# Tuning an antibody Fv against Salmonella TolA

The starting design was an antibody Fv modelled against the cell envelope integrity protein TolA from Salmonella enterica. All structures and binding effects described here were computed, not measured.

Target: MGIESMLKSLRFLPLCVLFLSGYVFADGLSSYAKVIHDVVVNQISDSLDMYKGKSCSVRIGLSRDGTVLYAVDDGGDYGLCNTVVLALHSVKRFPPPPSEQIYQKIKYATFDFKF

Starting design: VH: QVQLQQSGPGLVKPSGTLSLTCAVSGASSFGTGANSWVRQSPGRGLEWIGGIPGIETTYYSPSLKSRVTMSVDQPKNQFSLHLTSVTAADTAVYYCAREARRKTYWGQGTLVTVSS VL: DIQLTQSPSSLSVSVGDRVTITCRASQAIDDPLAWYQQKPGKAPKLLLYATDKLQSGVPSRFSGSGSGTDFTLTISSLQPEDFATYYCQHQGPETFFGGGTKVEIK

In silico complex, binder last:
Amino acid sequence: MGIESMLKSLRFLPLCVLFLSGYVFADGLSSYAKVIHDVVVNQISDSLDMYKGKSCSVRIGLSRDGTVLYAVDDGGDYGLCNTVVLALHSVKRFPPPPSEQIYQKIKYATFDFKF
Amino acid sequence: QVQLQQSGPGLVKPSGTLSLTCAVSGASSFGTGANSWVRQSPGRGLEWIGGIPGIETTYYSPSLKSRVTMSVDQPKNQFSLHLTSVTAADTAVYYCAREARRKTYWGQGTLVTVSS
Amino acid sequence: DIQLTQSPSSLSVSVGDRVTITCRASQAIDDPLAWYQQKPGKAPKLLLYATDKLQSGVPSRFSGSGSGTDFTLTISSLQPEDFATYYCQHQGPETFFGGGTKVEIK
Repeated sequence: MGIESMLKSLRFLPLCVLFLSGYVFADGLSSYAKVIHDVVVNQISDSLDMYKGKSCSVRIGLSRDGTVLYAVDDGGDYGLCNTVVLALHSVKRFPPPPSEQIYQKIKYATFDFKF
Repeated sequence: QVQLQQSGPGLVKPSGTLSLTCAVSGASSFGTGANSWVRQSPGRGLEWIGGIPGIETTYYSPSLKSRVTMSVDQPKNQFSLHLTSVTAADTAVYYCAREARRKTYWGQGTLVTVSS
Repeated sequence: DIQLTQSPSSLSVSVGDRVTITCRASQAIDDPLAWYQQKPGKAPKLLLYATDKLQSGVPSRFSGSGSGTDFTLTISSLQPEDFATYYCQHQGPETFFGGGTKVEIK
């Protein structure tokens, strides 16, 4: 499930681009990053029009079971960052990372949200 | 500008409870940063006590977990440290800290002395 | 629990020297590591985050590297204001500090 497929699935939403800081691995890591992105976008969907053209970086820490242990505003539009970080804490738990290799890369990573 | 202001007594009797509060000002929301307590014993290194990376969940140093609690007063943008059953080994400078937007902000530090 | 061991515990050096401080984790970590500078009577100051990224306002003579269990802080040419104690920190929900490295004038 790549970024192109995600954009087709979200045709009624602003374009969102999710970037991971650090290493980029094959489709497994990108697929899991998309899971996180989709959950967050769904949580804030009513607010997306307000953030057209804006971006936010968030540092996220997850447990092996997908629990949000850490979510911090890492820079960007203050309004978008506030909305995204609070959504992350509200979600509390994502689906678990699908492998130990993916967990090691996502357990403490920077996510970029751009609309 | 984000500022952290500490308050609480600097002298605690042995077996008592150390209680400190940190007021956060200038932040967009309390929950957008990770808030923590750190201490430094005289002539020693930094020791993380515990943290609140949002508004609800707390994490504690395993070595202190049995004696420490932290709480949040979200309306006041304050978070507090309570360390029970203190001994002379708990004498230290205590700092609150907040990480957000690629910066770490520190409180002014409070020397807490455990003495009779 | 992850323990961070810094070495050396102290250095006696001169202005202009290249300084290298190591931080070793008790388990392999892929996580970012932070470096702090602390002067007597002051709160720690963040130098580097995410292993190798300079905090705003930190001079380019400071650099970081490493992965797995071994991480380094390097000062390419020590300046008088760099005499301080340096700490590594593993950043996550639980935060662990190294024991510190005191950099002193020779």

H: and L: mark the Fv's heavy and light chains, each numbered sequentially, and residues without a prefix belong to TolA.

The Fv sat across the target strand running from L69 to G75 and the helix beside it. In CDR-H1, H:S29 hydrogen-bonded to N82, and H:T32 paired backbone to backbone with D73. In CDR-H3, H:E99, H:R101 and H:R102 formed salt bridges with R59, D73 and D74, respectively. CDR-H2 lay over L69 and Y70, while the light chain reached L69 and Y108.

## 1. L:D30G and L:Y49Q

Together, these substitutions were expected to help. The aspartate in CDR-L1 had only grazed Q104 and K105, and glycine made no steady contact. In the framework, glutamine brushed R59, where tyrosine had made no lasting contact. Such faint contacts did not explain the gain, but both changes were carried forward.

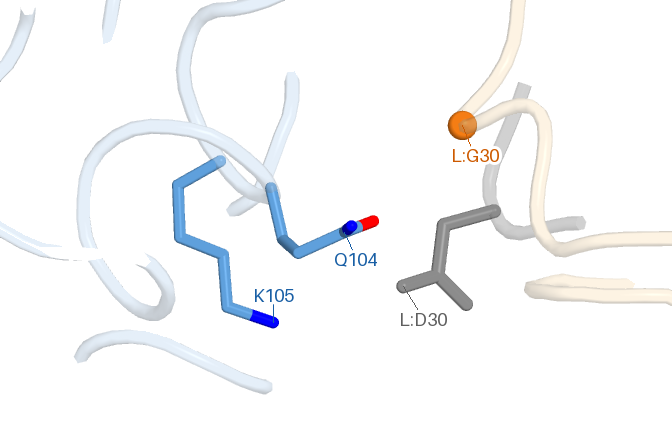
L:D30G near Q104 and K105, with the old side chain gray, the new one orange and target residues blue. In every panel, a dashed line is a polar contact in that particular model; the discussion ignores those that don't recur across predictions.

## 2. H:G33R and L:I29V

This pair was expected to hurt badly. Arginine in CDR-H1 added a salt bridge to D73, where glycine had just skimmed V72, and L:V29 gave up a faint touch on Y108. Meanwhile, H:R101 lost its backbone pairing with D73, and H:P53 its bond to H89. The bulky newcomer may have disturbed the fit against the strand.

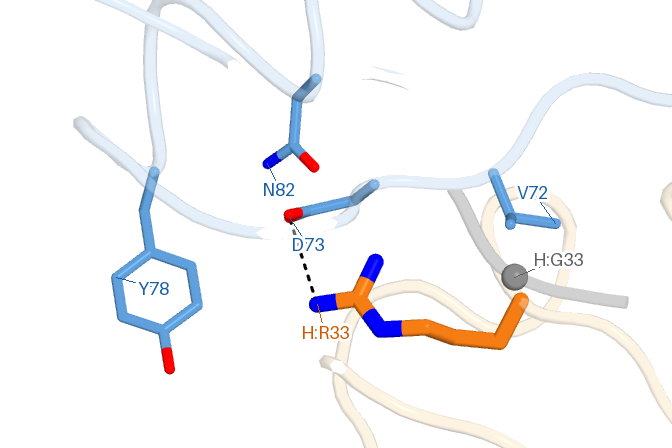
H:G33R with V72, D73, Y78 and N82.

## 3. H:S29D and H:P53L

A large loss was predicted here. Aspartate dropped the serine's hydrogen bond to N82, while leucine in CDR-H2 spread over L69, Y70, A71 and H89. The pose shifted, and both H:T32 and H:R101 lost their backbone pairing with D73, which probably outweighed the broader packing.

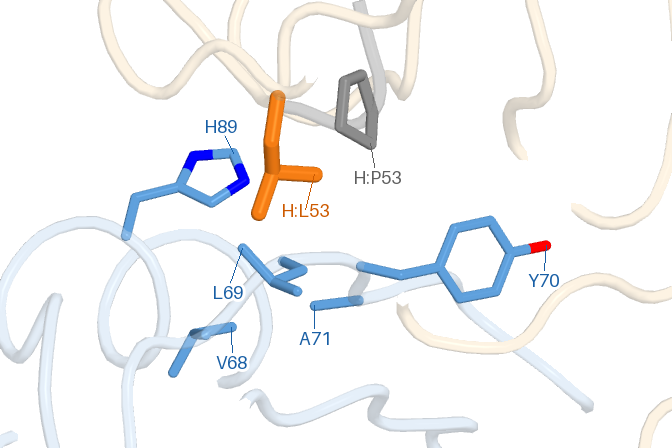
H:P53L beside V68, L69, Y70, A71 and H89.

## 4. H:S29M and H:I55L

The variant was expected to hurt severely. Methionine could not replace the serine hydroxyl's bond to N82, and leucine in CDR-H2 lost the isoleucine's slight touch on L86. Neither engaged the target steadily. H:A34 and H:E99 also let go of Y70, and new light-chain contacts with R59 apparently did not compensate.

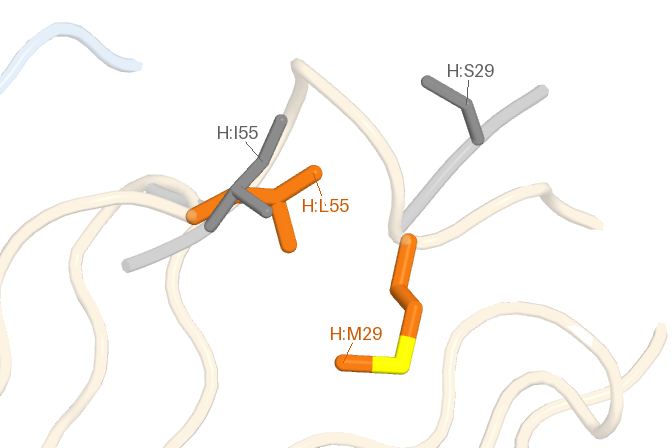
H:S29M and H:I55L, with the old binder laid onto the new pose and no target residue close enough to draw.

## 5. H:G31R and H:P53Y

These changes were expected to help, and both were kept. Glycine in CDR-H1 had made only glancing contacts, whereas arginine leaned against L86 and formed a backbone hydrogen bond to H89. Tyrosine gave up the proline's bond to H89 but covered V72 as well as Y70, plausibly a good match of ring to nonpolar surface.

Elsewhere, H:S28 settled against Y78 and H:Y59 bonded to the L69 backbone, although H:A34 and H:E99 lost their contacts with Y70.

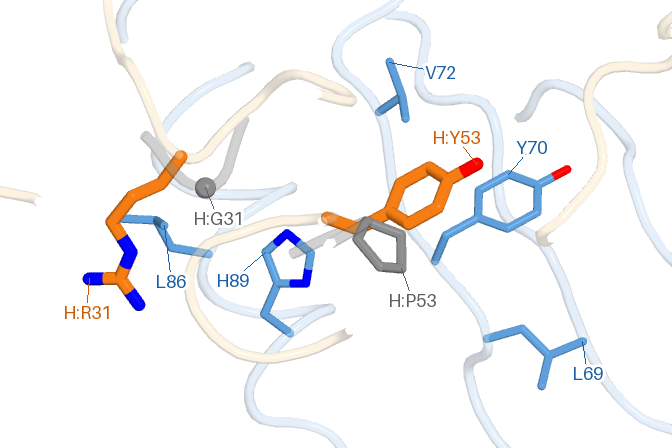
H:P53Y and H:G31R with L69, Y70, V72, L86 and H89.

## 6. L:P32F and L:Q91F

Against the new best design so far, this pair was expected to hurt. L:F32 in CDR-L1 extended the proline's Y108 contact to R59, I60, Y70 and A109. L:F91 in CDR-L3 rested against R59 but lost the backbone hydrogen bond to Y70. H:E99 lost its salt bridge with R59 as L:D31 gained one, and H:Y53 left V72. The added rings seemed to disrupt more than they contributed.

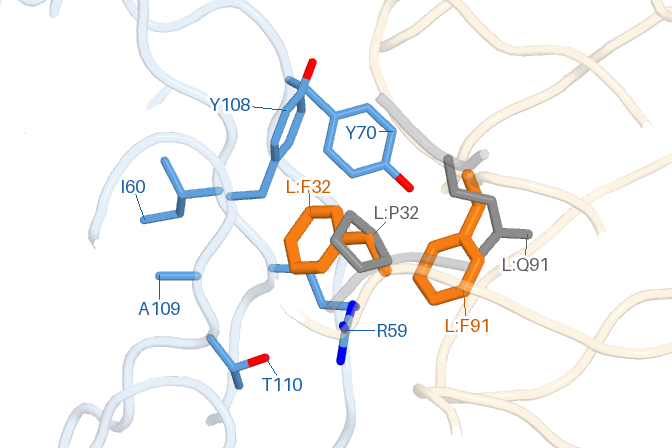
L:P32F and L:Q91F among R59, I60, Y70, Y108, A109 and T110.

## 7. H:T57L and H:R102K

No real change was predicted, so neither substitution was kept. Lysine reproduced the arginine's packing, salt bridge and hydrogen bond at D74, as another long cation reasonably could. Leucine in CDR-H2 brushed more of the surface around L69 than threonine had, without gripping it.

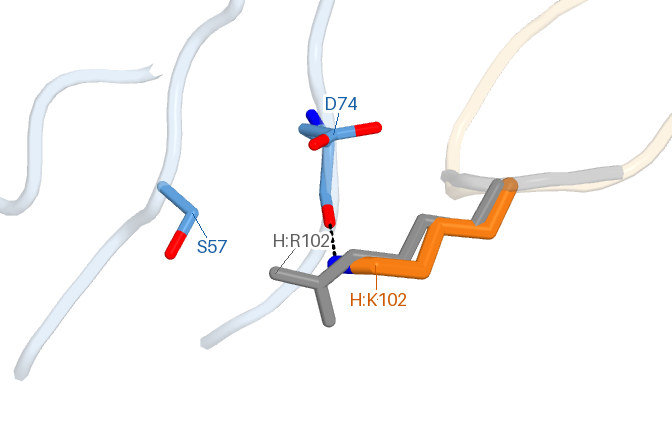
H:R102K beside S57 and D74.

## 8. H:Y53A and H:R101K

This combination was expected to hurt. Alanine touched L69 instead of Y70 and V72. H:R101 had bound D73 through both backbone and side chain, lain along G75 and Y78, and bonded to the G76 backbone. Lysine retained only the Y78 contact, and the pose shifted. Charge alone may not replace arginine's flat, hydrogen-bonding guanidinium group, though the missing ring could also have been responsible.

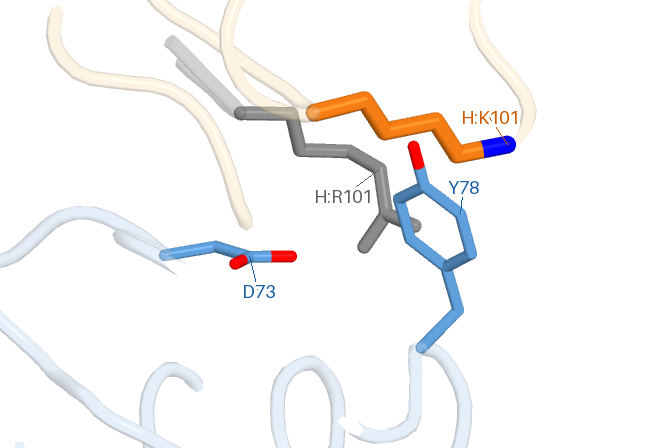
H:R101K near D73 and Y78, with the old binder laid onto the new pose.

## 9. H:Y59F and H:R101Q

The expected harm from this variant was large. Phenylalanine in CDR-H2 still lay against L69 but had no hydroxyl to bond to its backbone. Glutamine preserved much of the arginine's packing and still hydrogen-bonded to D73, yet lost the salt bridge and the G76 bond. Keeping the shape without those polar interactions appeared insufficient.

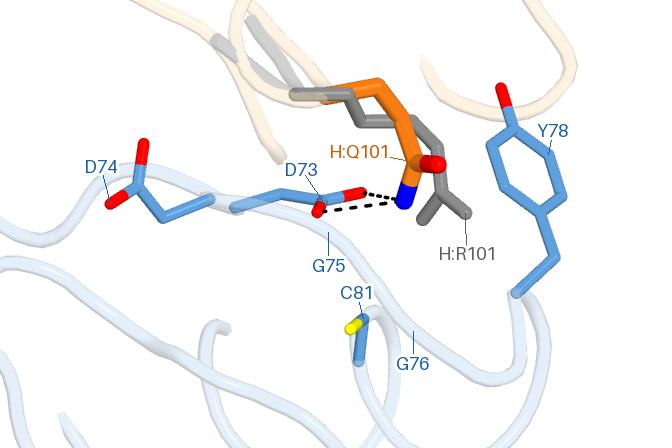
H:R101Q with D73 through G76, Y78 and C81.

## 10. H:Y53F and H:R101Q

This pairing was expected to hurt considerably. Phenylalanine left V72 for a patch spanning V68 to A71, L88 and H89. In the shifted pose, glutamine hardly reached D73, and CDR-H1 lost its contacts from H:S28 to Y78 and H:S29 to N82. The substitution shared with the previous variant cast suspicion on removing H:R101.

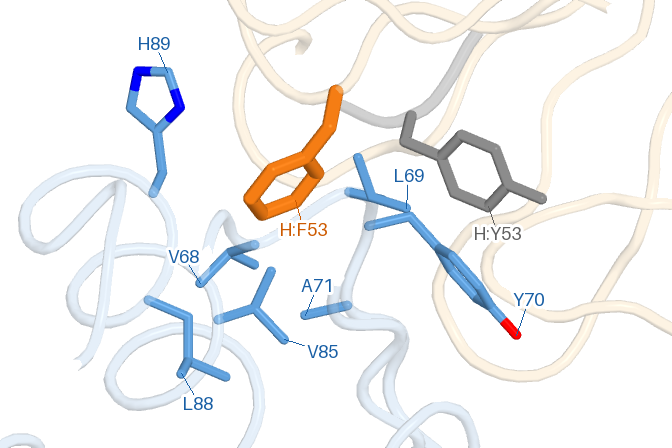
H:Y53F among V68 through A71, V85, L88 and H89.

## 11. H:A34F and H:R101A

A steep loss was predicted, and the complex could not be modelled reliably, so the new contacts were unknown. H:A34 in CDR-H1 had sat lightly against V72, where a ring might not fit. Alanine at H:101 would lack the charge and reach that had served D73, G76 and Y78.

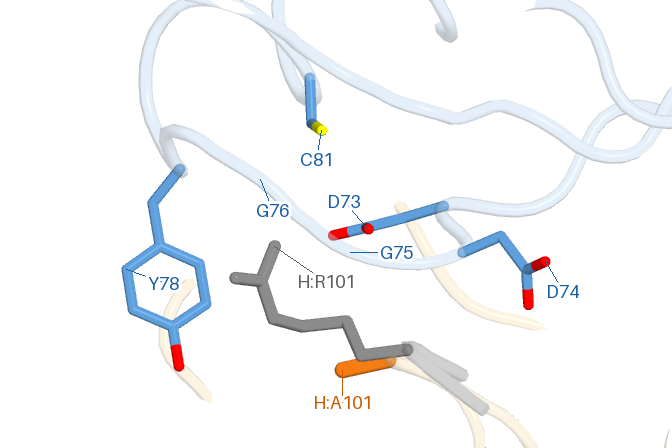
H:R101A with D73 through G76, Y78 and C81.

## 12. H:Y53P and L:Q49Y

Restoring these starting residues was expected to hurt greatly. Proline kept Y70 and made a backbone bond with A71 but no longer covered V72, and H:R31 lost its bond to H89. L:Y49 lacked the glutamine's faint touch on D74. The result suggested that at least one reverted residue mattered, with the contacts pointing more toward H:Y53.

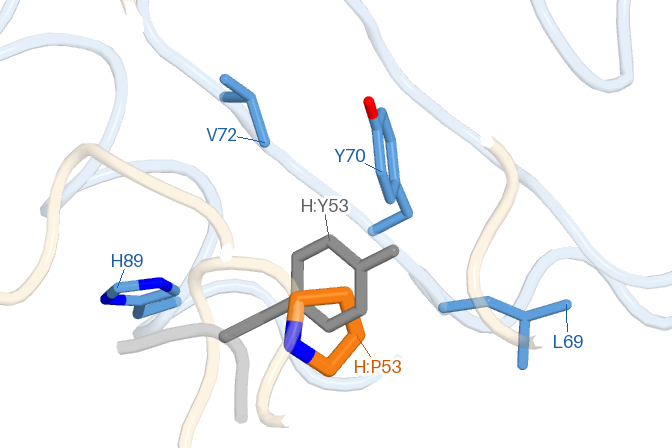
H:Y53P near L69, Y70, V72 and H89.

## 13. H:R31K and H:R102Q

These substitutions were expected to make little difference and were not retained. Lysine stayed against L86 without the H89 bond. Glutamine lost the salt bridge with D74 but kept the packing and the bond to its backbone. A positive charge therefore looked dispensable at H:102.

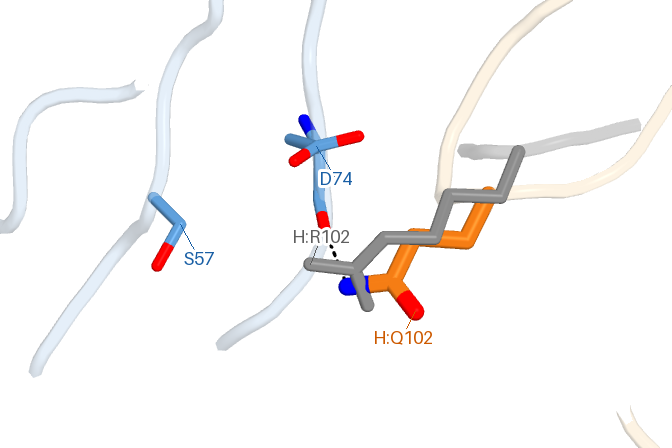
H:R102Q beside S57 and D74.

## 14. H:G33L and H:A100G

The pair was expected to hurt. Leucine in CDR-H1 and glycine in CDR-H3 only grazed V72 and D73, much like the residues they replaced. However, H:S28, H:S29 and H:R31 lost their contacts with Y78, N82 and H89, respectively. As with arginine, a side chain at H:33 may have unsettled the loop, though added flexibility at H:100 could have contributed.

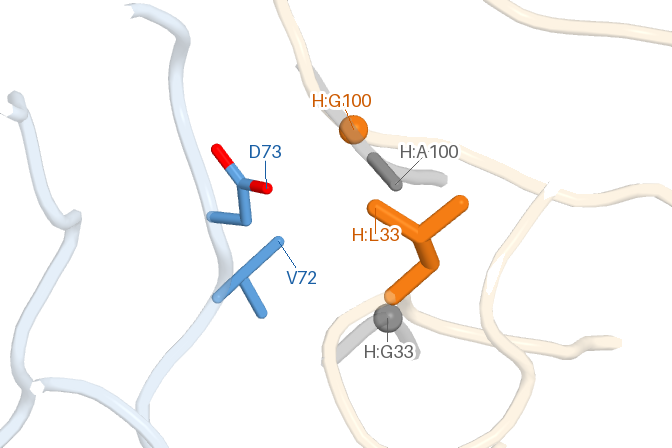
H:A100G and H:G33L next to V72 and D73.

## 15. H:R31G and L:E94I

The predicted outcome was essentially unchanged, and the best design so far stood. Glycine gave up the L86 contact and H89 bond, merely skimming V85 and H89. Neither residue at L:94 in CDR-L3 engaged the target steadily, and H:R102 lost its salt bridge. This hinted that H:G31R had been the lesser part of the gain in variant 5.

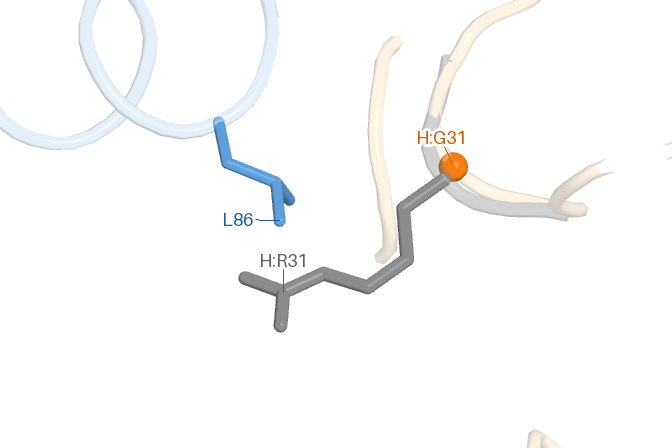
H:R31G near L86.

## 16. H:Y59V and H:R101W

This variant was expected to hurt heavily. Valine still touched L69 but lost the bond to its backbone. Tryptophan covered D73, G75, G76, Y78 and C81 and kept a backbone bond to D73, but could not form the salt bridge. The pose shifted, and H:T32 lost its pairing with D73. Extra surface again seemed a poor trade for specific polar contacts.

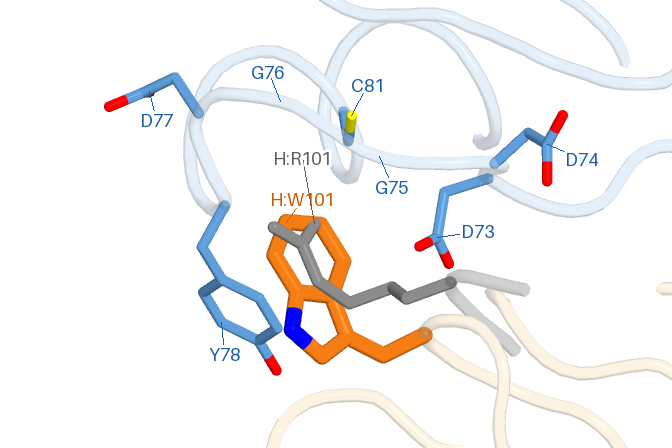
H:R101W with D73 through Y78 and C81.

## What the predictions favor against TolA

The best design overall was variant 5, carrying L:D30G, L:Y49Q, H:G31R and H:P53Y. It had a confidently modelled interface and was predicted to bind far better than the start.

Final design: VH: QVQLQQSGPGLVKPSGTLSLTCAVSGASSFRTGANSWVRQSPGRGLEWIGGIYGIETTYYSPSLKSRVTMSVDQPKNQFSLHLTSVTAADTAVYYCAREARRKTYWGQGTLVTVSS VL: DIQLTQSPSSLSVSVGDRVTITCRASQAIGDPLAWYQQKPGKAPKLLLQATDKLQSGVPSRFSGSGSGTDFTLTISSLQPEDFATYYCQHQGPETFFGGGTKVEIK

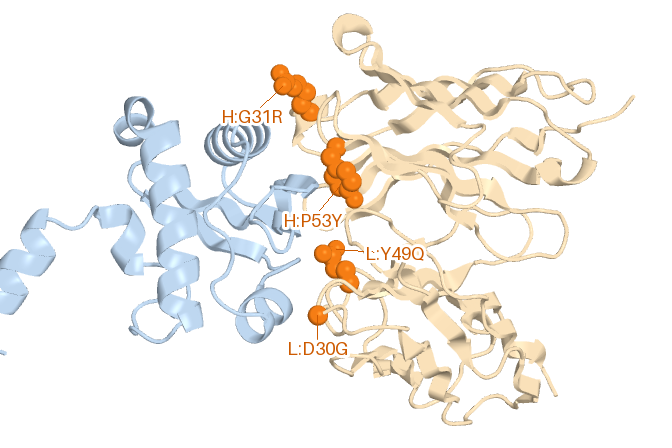
The whole final complex, with TolA pale blue, the Fv pale orange and side chains that differ from the start as orange spheres.

Because substitutions came in pairs, individual preferences remained inferences. The clearest was for arginine at H:101, bridging to D73 and reaching G76 and Y78: every variant that replaced it fared worse. The predictions also favored tyrosine at H:53 over Y70 and V72, tyrosine at H:59 bonding to the L69 backbone, and a small hydroxyl side chain at H:29 for N82. The best design retained the H:T32 backbone pairing with D73, the H:E99 salt bridge with R59, and light-chain contacts with Y70 and Y108.

There was more freedom at H:31, and H:102 accepted the long polar side chains tried against D74. The predictions argued against bulk at H:33, against placing rings at both L:32 and L:91, and against gaining packing at the cost of the hydrogen bonds around D73.